Substitutions in an antibody Fv against a MerR family regulator

The target is a MerR family transcriptional regulator from Eubacteriales.

Target sequence: MKKYSLSIYCHTLNLEGEPAGIPVGSLGLHPEMLERLVALGILEVRRGMVTPDQVRRLQKIFRLRGTLGVNLTGAAVIVDLLERMEKLEDELERLRRTFL

Starting Fv, numbered sequentially along each chain: VH: DVQLQESGPSLVKPSQTLSLTCSVTGDSVTSNVFSWIRKFPGNRLEYMGYVSSSGRTYYNPSLKSRISITRDTSKNQYYLDLNSVTTEDTATYYCANDFLEYWGQGTLVTVSA VL: DIVLTQSPATLSVTPGNSVSLSCRASQSIDDFLHWYQQKSHESPRLLIKAASTLMSGIPSRFSGSGSGTDFTLSINSVETEDFGMYFCQQGFSQNLTFGGGTKLEIK

Backbone model:
């Protein structure tokens, strides 16, 4: 049985001088929830801001938690796995084009 | 360690504004989130709202039209204003930090004519 | 709002015996459930955070368990200083809510 590790860190830092973020305070989440999401690696907050991609990812996590009845950690693992599957599908399509 | 202390009047007349101060030591009102909670007669606790480290506020929807939470960073204090009070606002009012780990001692506010 | 229902409303116990207090959430709150003790004329004291994490300085006879909707605070070998009110509180939603409390009293 393979052991899955949760690796859902937001890997991209906002560039200095580019206001491409969403204020974390506008998310409608209590600070306790925000701290938990940061600790789980679901959010990365820079200068009080999160990226639109992070917000979309968070919305997927909460939606899956609600529809599947899993906890936040379980929903985050599912989203991470779905993203990895999408990347693999994209790579397969790229390779198919290269050889055909 | 963080310490919080409520202060303000113990008696307020109906229709007036209830104004309370929380003095914070051991932390900064700009470094954390700070909340107001009240306890009614009969042991019911109600979360009232918070002011964040950036100064953004959240208010319990049941109080939204009447409540204001502000702060003074130079005094390291934050404040509760509750407008148009009635006898149903009689309660012990507490200030508390994020995660409600440290609470003030509480101050009983009675609303009566 | 997320409703927290505590039971029983009152629990009478002889010192030395063990008790369990129940808190039930109206929807899943994962482990975002906290337990407080409040004695007469005192402010609430955080005992357990995140369902099961015992706070520093709280006696080891206190423990918490549960996740999702059903949560339990257990006190092994109740001492006379443990009598008072116990509240659960959820931190899952932005509008934090508290349970109605359980009064722990001497039998």
């Amino acid at each position: 049985m393979k052991k899955y590790s949760l690796s859902i860190y937001c890997h991209t830092l906002n560039l200095e001088g580019e206001p491409a973020g969403i204020p974390v305070g506008s998310l409608g989440l209590h600070p306790e929830m925000l701290e938990r999401l940061v600790a789980l690696g679901i959010l990365e907050v820079r200068r009080g801001m999160v990226t639109p991609d992070q917000v979309r990812r968070l919305q997927k996590i909460f939606r899956l938690r609600g529809t599947l009845g899993v906890n936040l950690t379980g929903a985050a693992v599912i989203v991470d796995l779905l993203e990895r599957m999408e990347k693999l599908e994209d790579e397969l399509e790229r390779l198919r084009r290269t050889f055909l | 360690d963080v310490q919080l202390q409520e202060s303000g009047p113990s008696l307020v007349k109906p229709s007036q504004t209830l104004s309370l101060t929380c003095s914070v030591t051991g932390d900064s009102v700009t470094s954390n989130v700070f909340s107001w909670i009240r306890k009614f007669p009969g042991n019911r606790l109600e979360y009232m709202g918070y002011v964040s480290s950036s100064g953004r506020t959240y208010y319990n929807p049941s109080l939204k039209s009447r409540i204001s939470i502000t702060r003074d960073t130079s005094k390291n204090q934050y404040y509760l204003d509750l407008n148009s009070v009635t006898t149903e606002d009689t309660a012990t009012y507490y200030c508390a930090n994020d995660f409600l780990e440290y609470w003030g001692q509480g101050t009983l506010v009675t609303v009566s004519a | 709002d997320i409703v927290l229902t505590q039971s029983p409303a009152t629990l009478s116990v002889t010192p030395g015996n063990s008790v369990s207090l129940s808190c039930r959430a109206s929807q899943s709150i994962d482990d975002f459930l906290h337990w407080y003790q409040q004695k007469s004329h005192e402010s609430p004291r955080l005992l357990i955070k995140a369902a099961s994490t015992l706070m520093s300085g709280i006696p080891s006879r206190f423990s918490g368990s549960g996740s999702g909707t059903d949560f339990t605070l257990s006190i092994n070998s109740v001492e006379t200083e443990d009598f008072g009110m116990y509240f659960c509180q959820q931190g899952f939603s932005q509008n934090l809510t508290f349970g109605g409390g359980t009064k722990l009293e001497i039998k």

Nothing here is measured in a laboratory: both the structures and the effect of each change are computed predictions.

1. In CDR-L3, VL Q94 rests against the target loop residues G28 and L29. What does Q to R at position 94 do? Prediction: The substitution diminishes binding, and the starting design remains the template, the best design so far, from which each variant is made. Arginine keeps both contacts and also reaches target H30, so the contacts alone do not explain the loss.

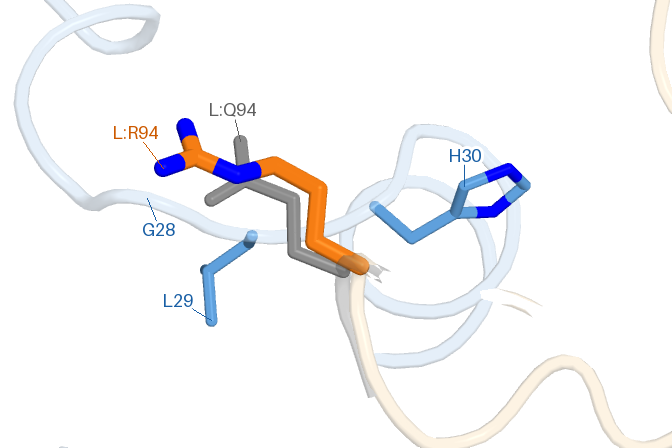
Q to R at VL position 94, with the old side chain in gray, the new one in orange, and target G28, L29 and H30 in blue. The close-ups each come from a single predicted structure, whose polar contacts are dashed; the discussion ignores those that don't recur across predictions.

2. VH F99, in CDR-H3, lies against E32 and E35 on a target helix. How does F to N at position 99 fare? Prediction: Binding is expected to diminish greatly, and F99 stays. The variant cannot be placed reliably on the target. Asparagine probably lacks the reach and broad ring face needed to cover these glutamate side chains.

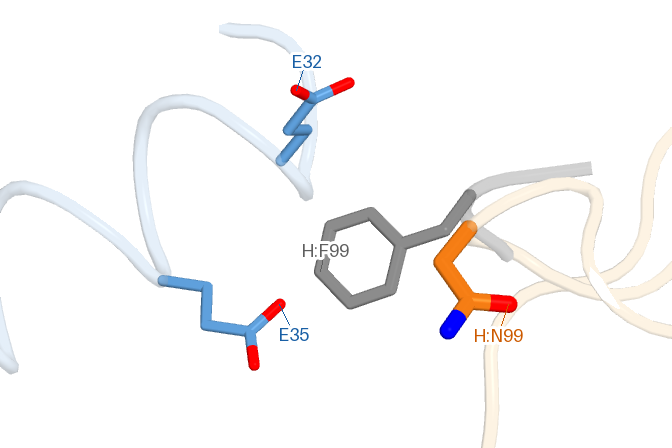
F to N at VH position 99, with target E32 and E35.

3. VH Y50 in CDR-H2 contacts target H30 and P31. In CDR-L3, VL F92 meets target M33 and R65, while VL S93 grazes target H30. What follows from combining Y to L at VH position 50, F to I at VL position 92 and S to E at VL position 93? Prediction: Together they sharply diminish binding, and none is kept. No dependable complex emerges. Losing two aromatic rings may cost packing, but the three effects cannot be separated.

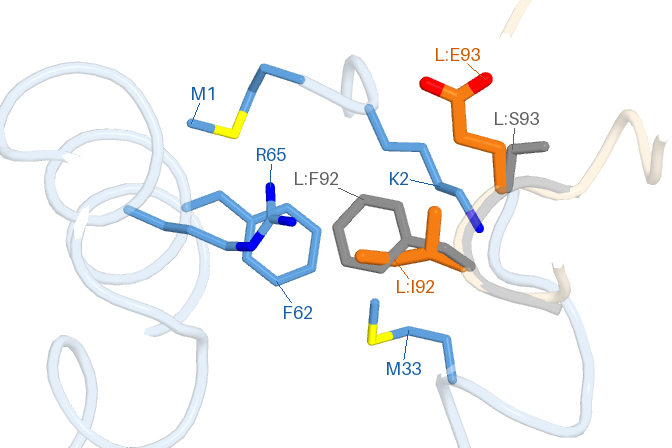
F to I at VL position 92 and S to E at VL position 93, with target M1, K2, M33, F62 and R65.

4. VL S93 makes only glancing contact with target H30. What happens with S to R at position 93 alone? Prediction: This variant is predicted to diminish binding severely and is set aside. Its position on the target is uncertain. One plausible reason is that a long, charged side chain is hard to accommodate where CDR-L3 approaches the target loop.

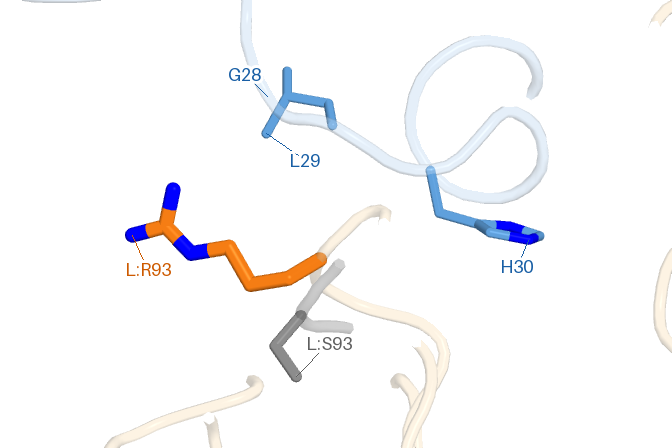
S to R at VL position 93, with target G28, L29 and H30.

5. VL F32 in CDR-L1 sits against target E32, M33, R36 and L72. In CDR-L3, VL G91 brushes target E32 and M33, and VL F92 contacts target M33 and R65. What comes of F to I at position 32, G to V at position 91 and F to W at position 92? Prediction: Modelled binding is greatly diminished, leaving the template unchanged. There is no trustworthy bound structure. Reshaping three residues around target M33 may spoil their joint fit, though no single substitution can be blamed.

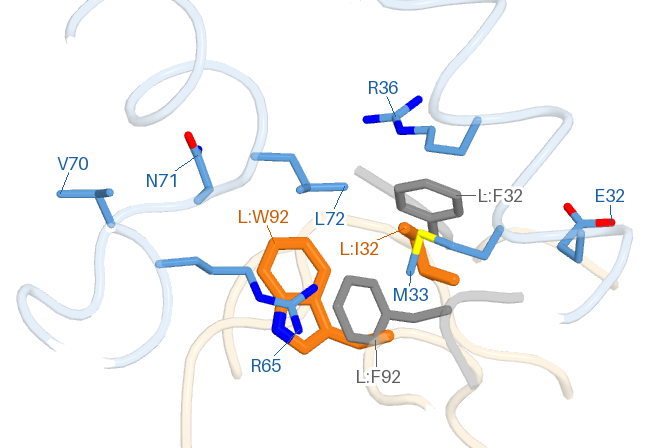
F to W at VL position 92 and F to I at VL position 32, with target E32, M33, R36, R65, V70, N71 and L72.

6. VL G91 has no side chain and only skims target E32 and M33. What is the effect of G to L at position 91 by itself? Prediction: Leucine strongly diminishes binding and is not retained. The complex is too uncertain to show new contacts. A branched, purely nonpolar side chain may sit poorly beside target E32, to which it can offer no hydrogen bond.

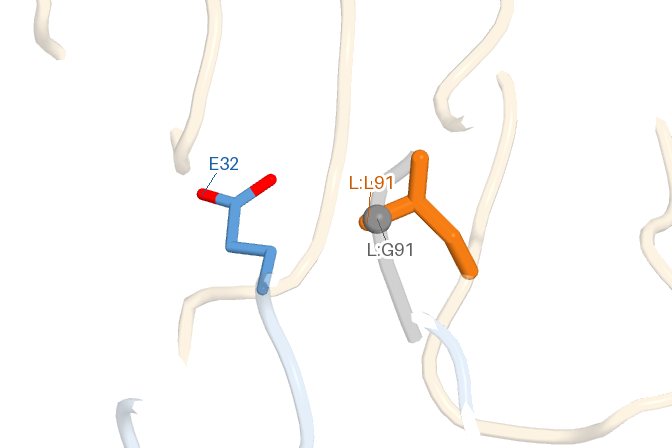
G to L at VL position 91, with target E32.

7. VH S54, in CDR-H2, has no consistent contact with the target. Does S to D at position 54 matter? Prediction: It is predicted to boost binding, and VH D54 joins the template. Aspartate makes no lasting contact either, so direct interactions do not account for the gain. An effect on loop shape or longer-range electrostatics is possible.

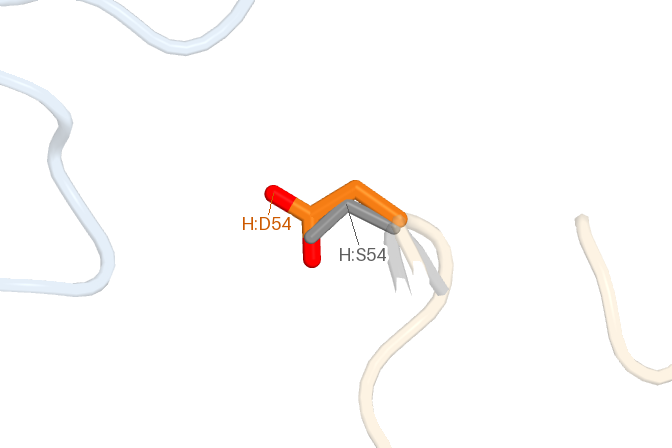
S to D at VH position 54, with no target residue near enough to be drawn.

8. VL S28, in CDR-L1, hydrogen bonds to the target helix residue R65 through both its backbone and its side chain. How does binding respond to S to G at position 28? Prediction: It diminishes greatly, so the template keeps serine. Glycine preserves the backbone bond but loses the side-chain bond. That loss, perhaps with added loop flexibility, is the likely cost.

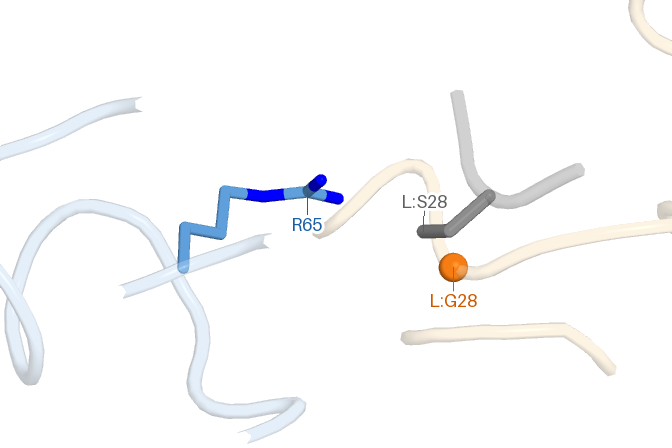
S to G at VL position 28, with target R65.

9. The ring of VL F32 lies among target E32, M33, R36 and L72. What does F to W at position 32 bring? Prediction: Tryptophan is expected to diminish binding steeply, and phenylalanine remains. No reliable binding arrangement is found. The larger double ring probably fits poorly among these residues, which suggests that aromatic character alone is not enough here.

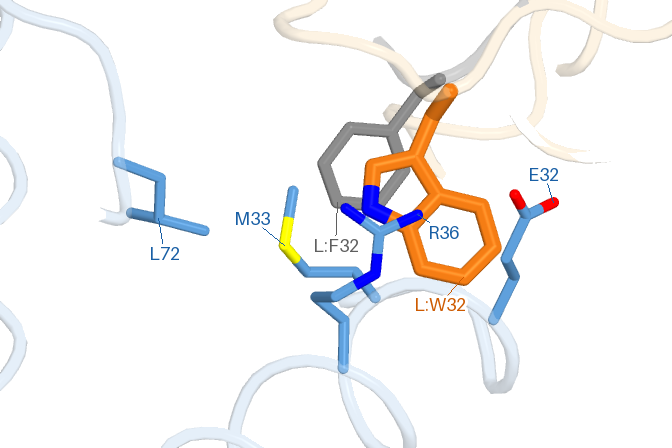
F to W at VL position 32, overlaid on the template's pose, with target E32, M33, R36 and L72.

10. VL S93 lightly touches target H30. What results from S to G at position 93? Prediction: The substitution boosts binding, and the template now carries VL G93 along with VH D54. Glycine still only grazes target H30, and neighboring VL Q94 loses its contact with target L29, so the contacts offer no clear explanation. Glycine may let CDR-L3 turn more comfortably in a tight space, which would also fit the result with arginine.

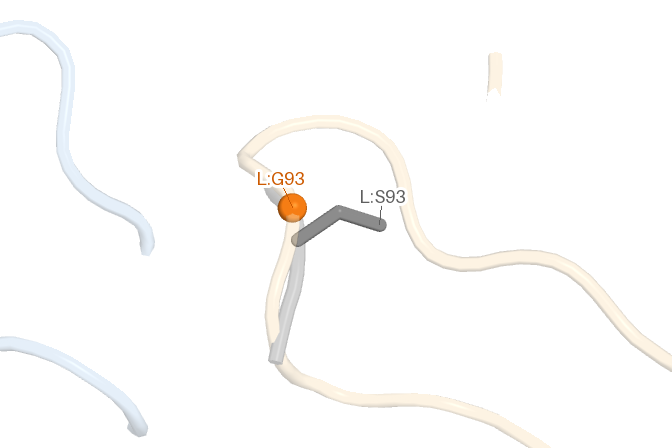
S to G at VL position 93, with no target residue close enough to appear.

11. VH F99 contacts target E32 and E35, VL G91 skims target E32 and M33, and VL L96 in CDR-L3 leans on target H30. What happens with F to I at VH position 99, G to P at VL position 91 and L to K at VL position 96? Prediction: Computed binding is much diminished, and all three are dropped. The variant has no well-defined placement. A lost ring, a constrained backbone and a charge at a packing site could each contribute.

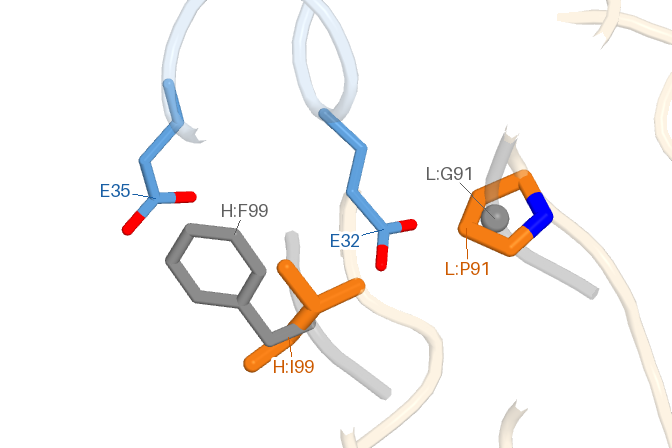
F to I at VH position 99 and G to P at VL position 91, with target E32 and E35.

12. VL S28 holds target R65 by backbone and side-chain hydrogen bonds. How does S to R at position 28 compare? Prediction: Binding is about unchanged, and serine stays in the template. Arginine keeps the backbone bond, hydrogen bonds to the backbone of target R65 and V70, and lies against target R65 and G69. It also brings its positive charge close to that of R65. The new interactions may roughly offset this repulsion and the lost serine bond, compensation that glycine cannot provide.

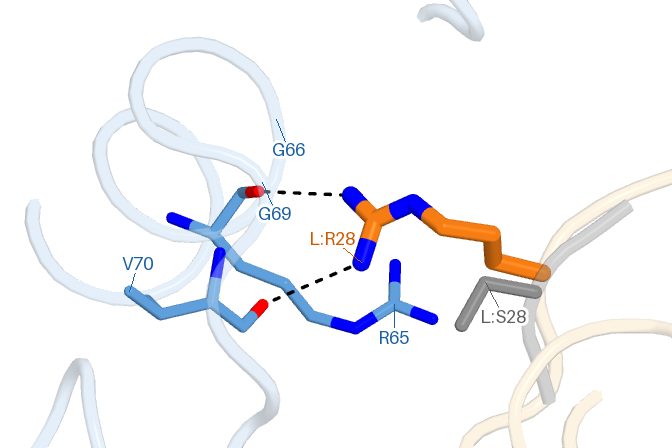
S to R at VL position 28, with target R65, G66, G69 and V70.

13. VL D30, in CDR-L1, forms a salt bridge with target R65, contacts target N71 and hydrogen bonds to the backbone of target L72. What does D to F at position 30 do? Prediction: It is predicted to diminish binding drastically, so aspartate is kept. New contacts cannot be assigned with confidence. A phenyl ring can supply neither the salt bridge nor the hydrogen bond, which probably explains the loss.

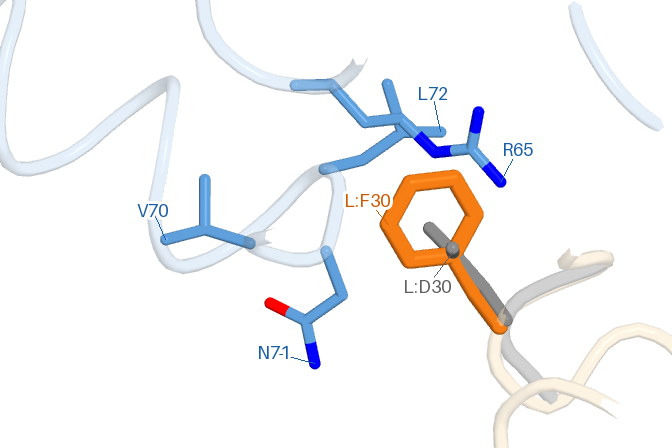
D to F at VL position 30, overlaid on the template's pose, with target R65, V70, N71 and L72.

14. VH N32 in CDR-H1 and VH S52 in CDR-H2 make no persistent target contact, while VL G91 just brushes target E32 and M33. What follows from N to G at VH position 32, S to D at VH position 52 and G to Y at VL position 91? Prediction: The combination is expected to boost binding, and all three enter the template. The two VH residues still lack stable contacts. VL Y91 lies against target E32, M33 and R36 and hydrogen bonds to R36. Elsewhere, VH Y47 gains packing against target H30, VL F92 gains target F62 and L72, and VL F32 loses target E32. A flat ring with a polar tip may suit this charged patch better than leucine does. However, tyrosine is not tested alone, and the template has changed since the leucine variant, so the credit belongs to the set.

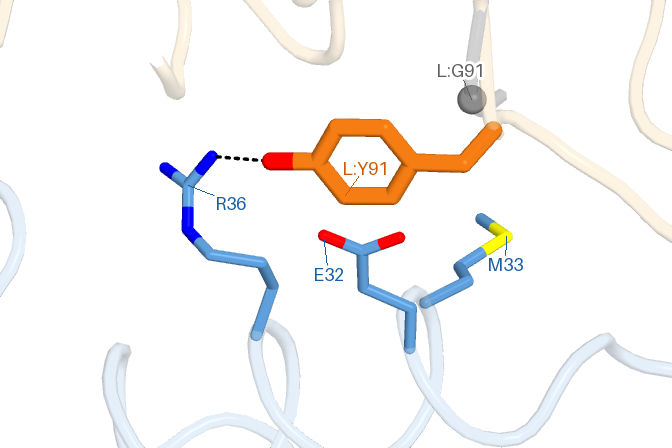
G to Y at VL position 91, with target E32, M33 and R36.

15. In this template, VH F99 rests against target P31, E32 and E35. What is the effect of F to H at position 99? Prediction: Binding holds roughly level, and the template keeps phenylalanine. Histidine loses the contact with target P31 but still lies against E32, and it hydrogen bonds to both E32 and E35. Unlike asparagine, it retains an aromatic ring, and its polar bonds seem to make up for the reduced packing.

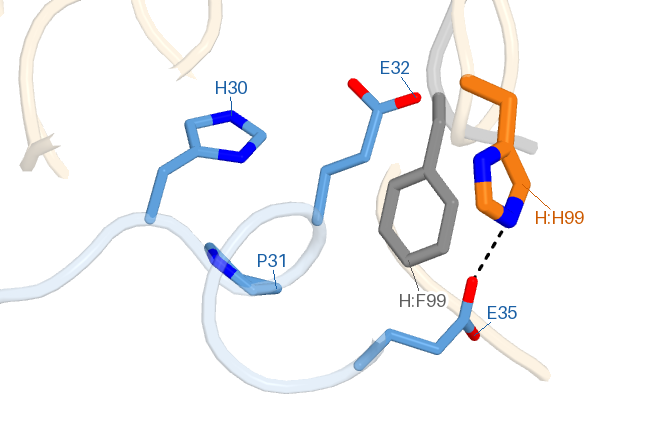
F to H at VH position 99, with target H30, P31, E32 and E35.

The best design overall is variant 14, whose accumulated substitutions are predicted to boost binding greatly over the start, with a confidently modelled interface. In VH it carries N to G at position 32, S to D at position 52 and S to D at position 54. In VL it carries G to Y at position 91 and S to G at position 93.

Final Fv: VH: DVQLQESGPSLVKPSQTLSLTCSVTGDSVTSGVFSWIRKFPGNRLEYMGYVDSDGRTYYNPSLKSRISITRDTSKNQYYLDLNSVTTEDTATYYCANDFLEYWGQGTLVTVSA VL: DIVLTQSPATLSVTPGNSVSLSCRASQSIDDFLHWYQQKSHESPRLLIKAASTLMSGIPSRFSGSGSGTDFTLSINSVETEDFGMYFCQQYFGQNLTFGGGTKLEIK

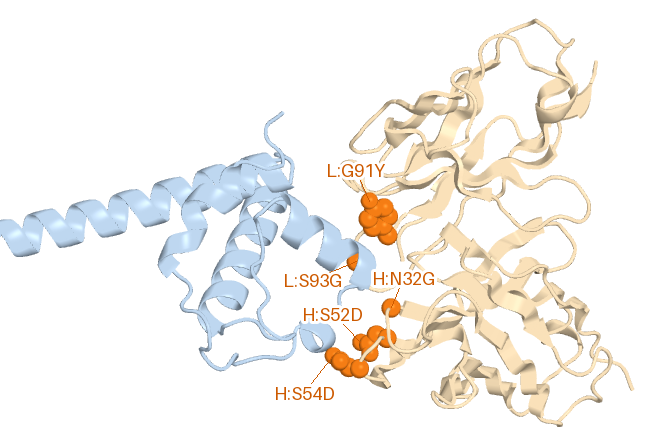
The whole final complex, with the target in pale blue, the binder in pale orange and the side chains that differ from the start as orange spheres.

Against this target, the predictions favor polar partners for its charged helix residues. VL D30 and D31 form salt bridges with target R65 and R36 respectively, and VL H34 hydrogen bonds to target E32. VL position 28 favors a side chain that can hydrogen bond at or near target R65, with serine and arginine about equal.

They also favor aromatic rings around target M33, supplied by VL F32, Y91 and F92, although the evidence for the last two comes from contacts and combined substitutions. Over target E32 and E35, VH position 99 accepts phenylalanine or histidine. The target loop from G28 to H30 and the adjoining P31 are met by VH V33, Y47 and Y50 and by VL Q94 and L96. Glycine is preferred at VL position 93, where the final model shows a backbone hydrogen bond to the backbone of target H30. Aspartate is favored at VH position 54 without a clear contact to explain it.

The single substitutions that the predictions advise against are asparagine at VH position 99 and, in VL, glycine at 28, phenylalanine at 30, tryptophan at 32, leucine at 91 and arginine at 93 or 94. Every combination that replaces an interface ring with an aliphatic side chain is also predicted to diminish binding greatly.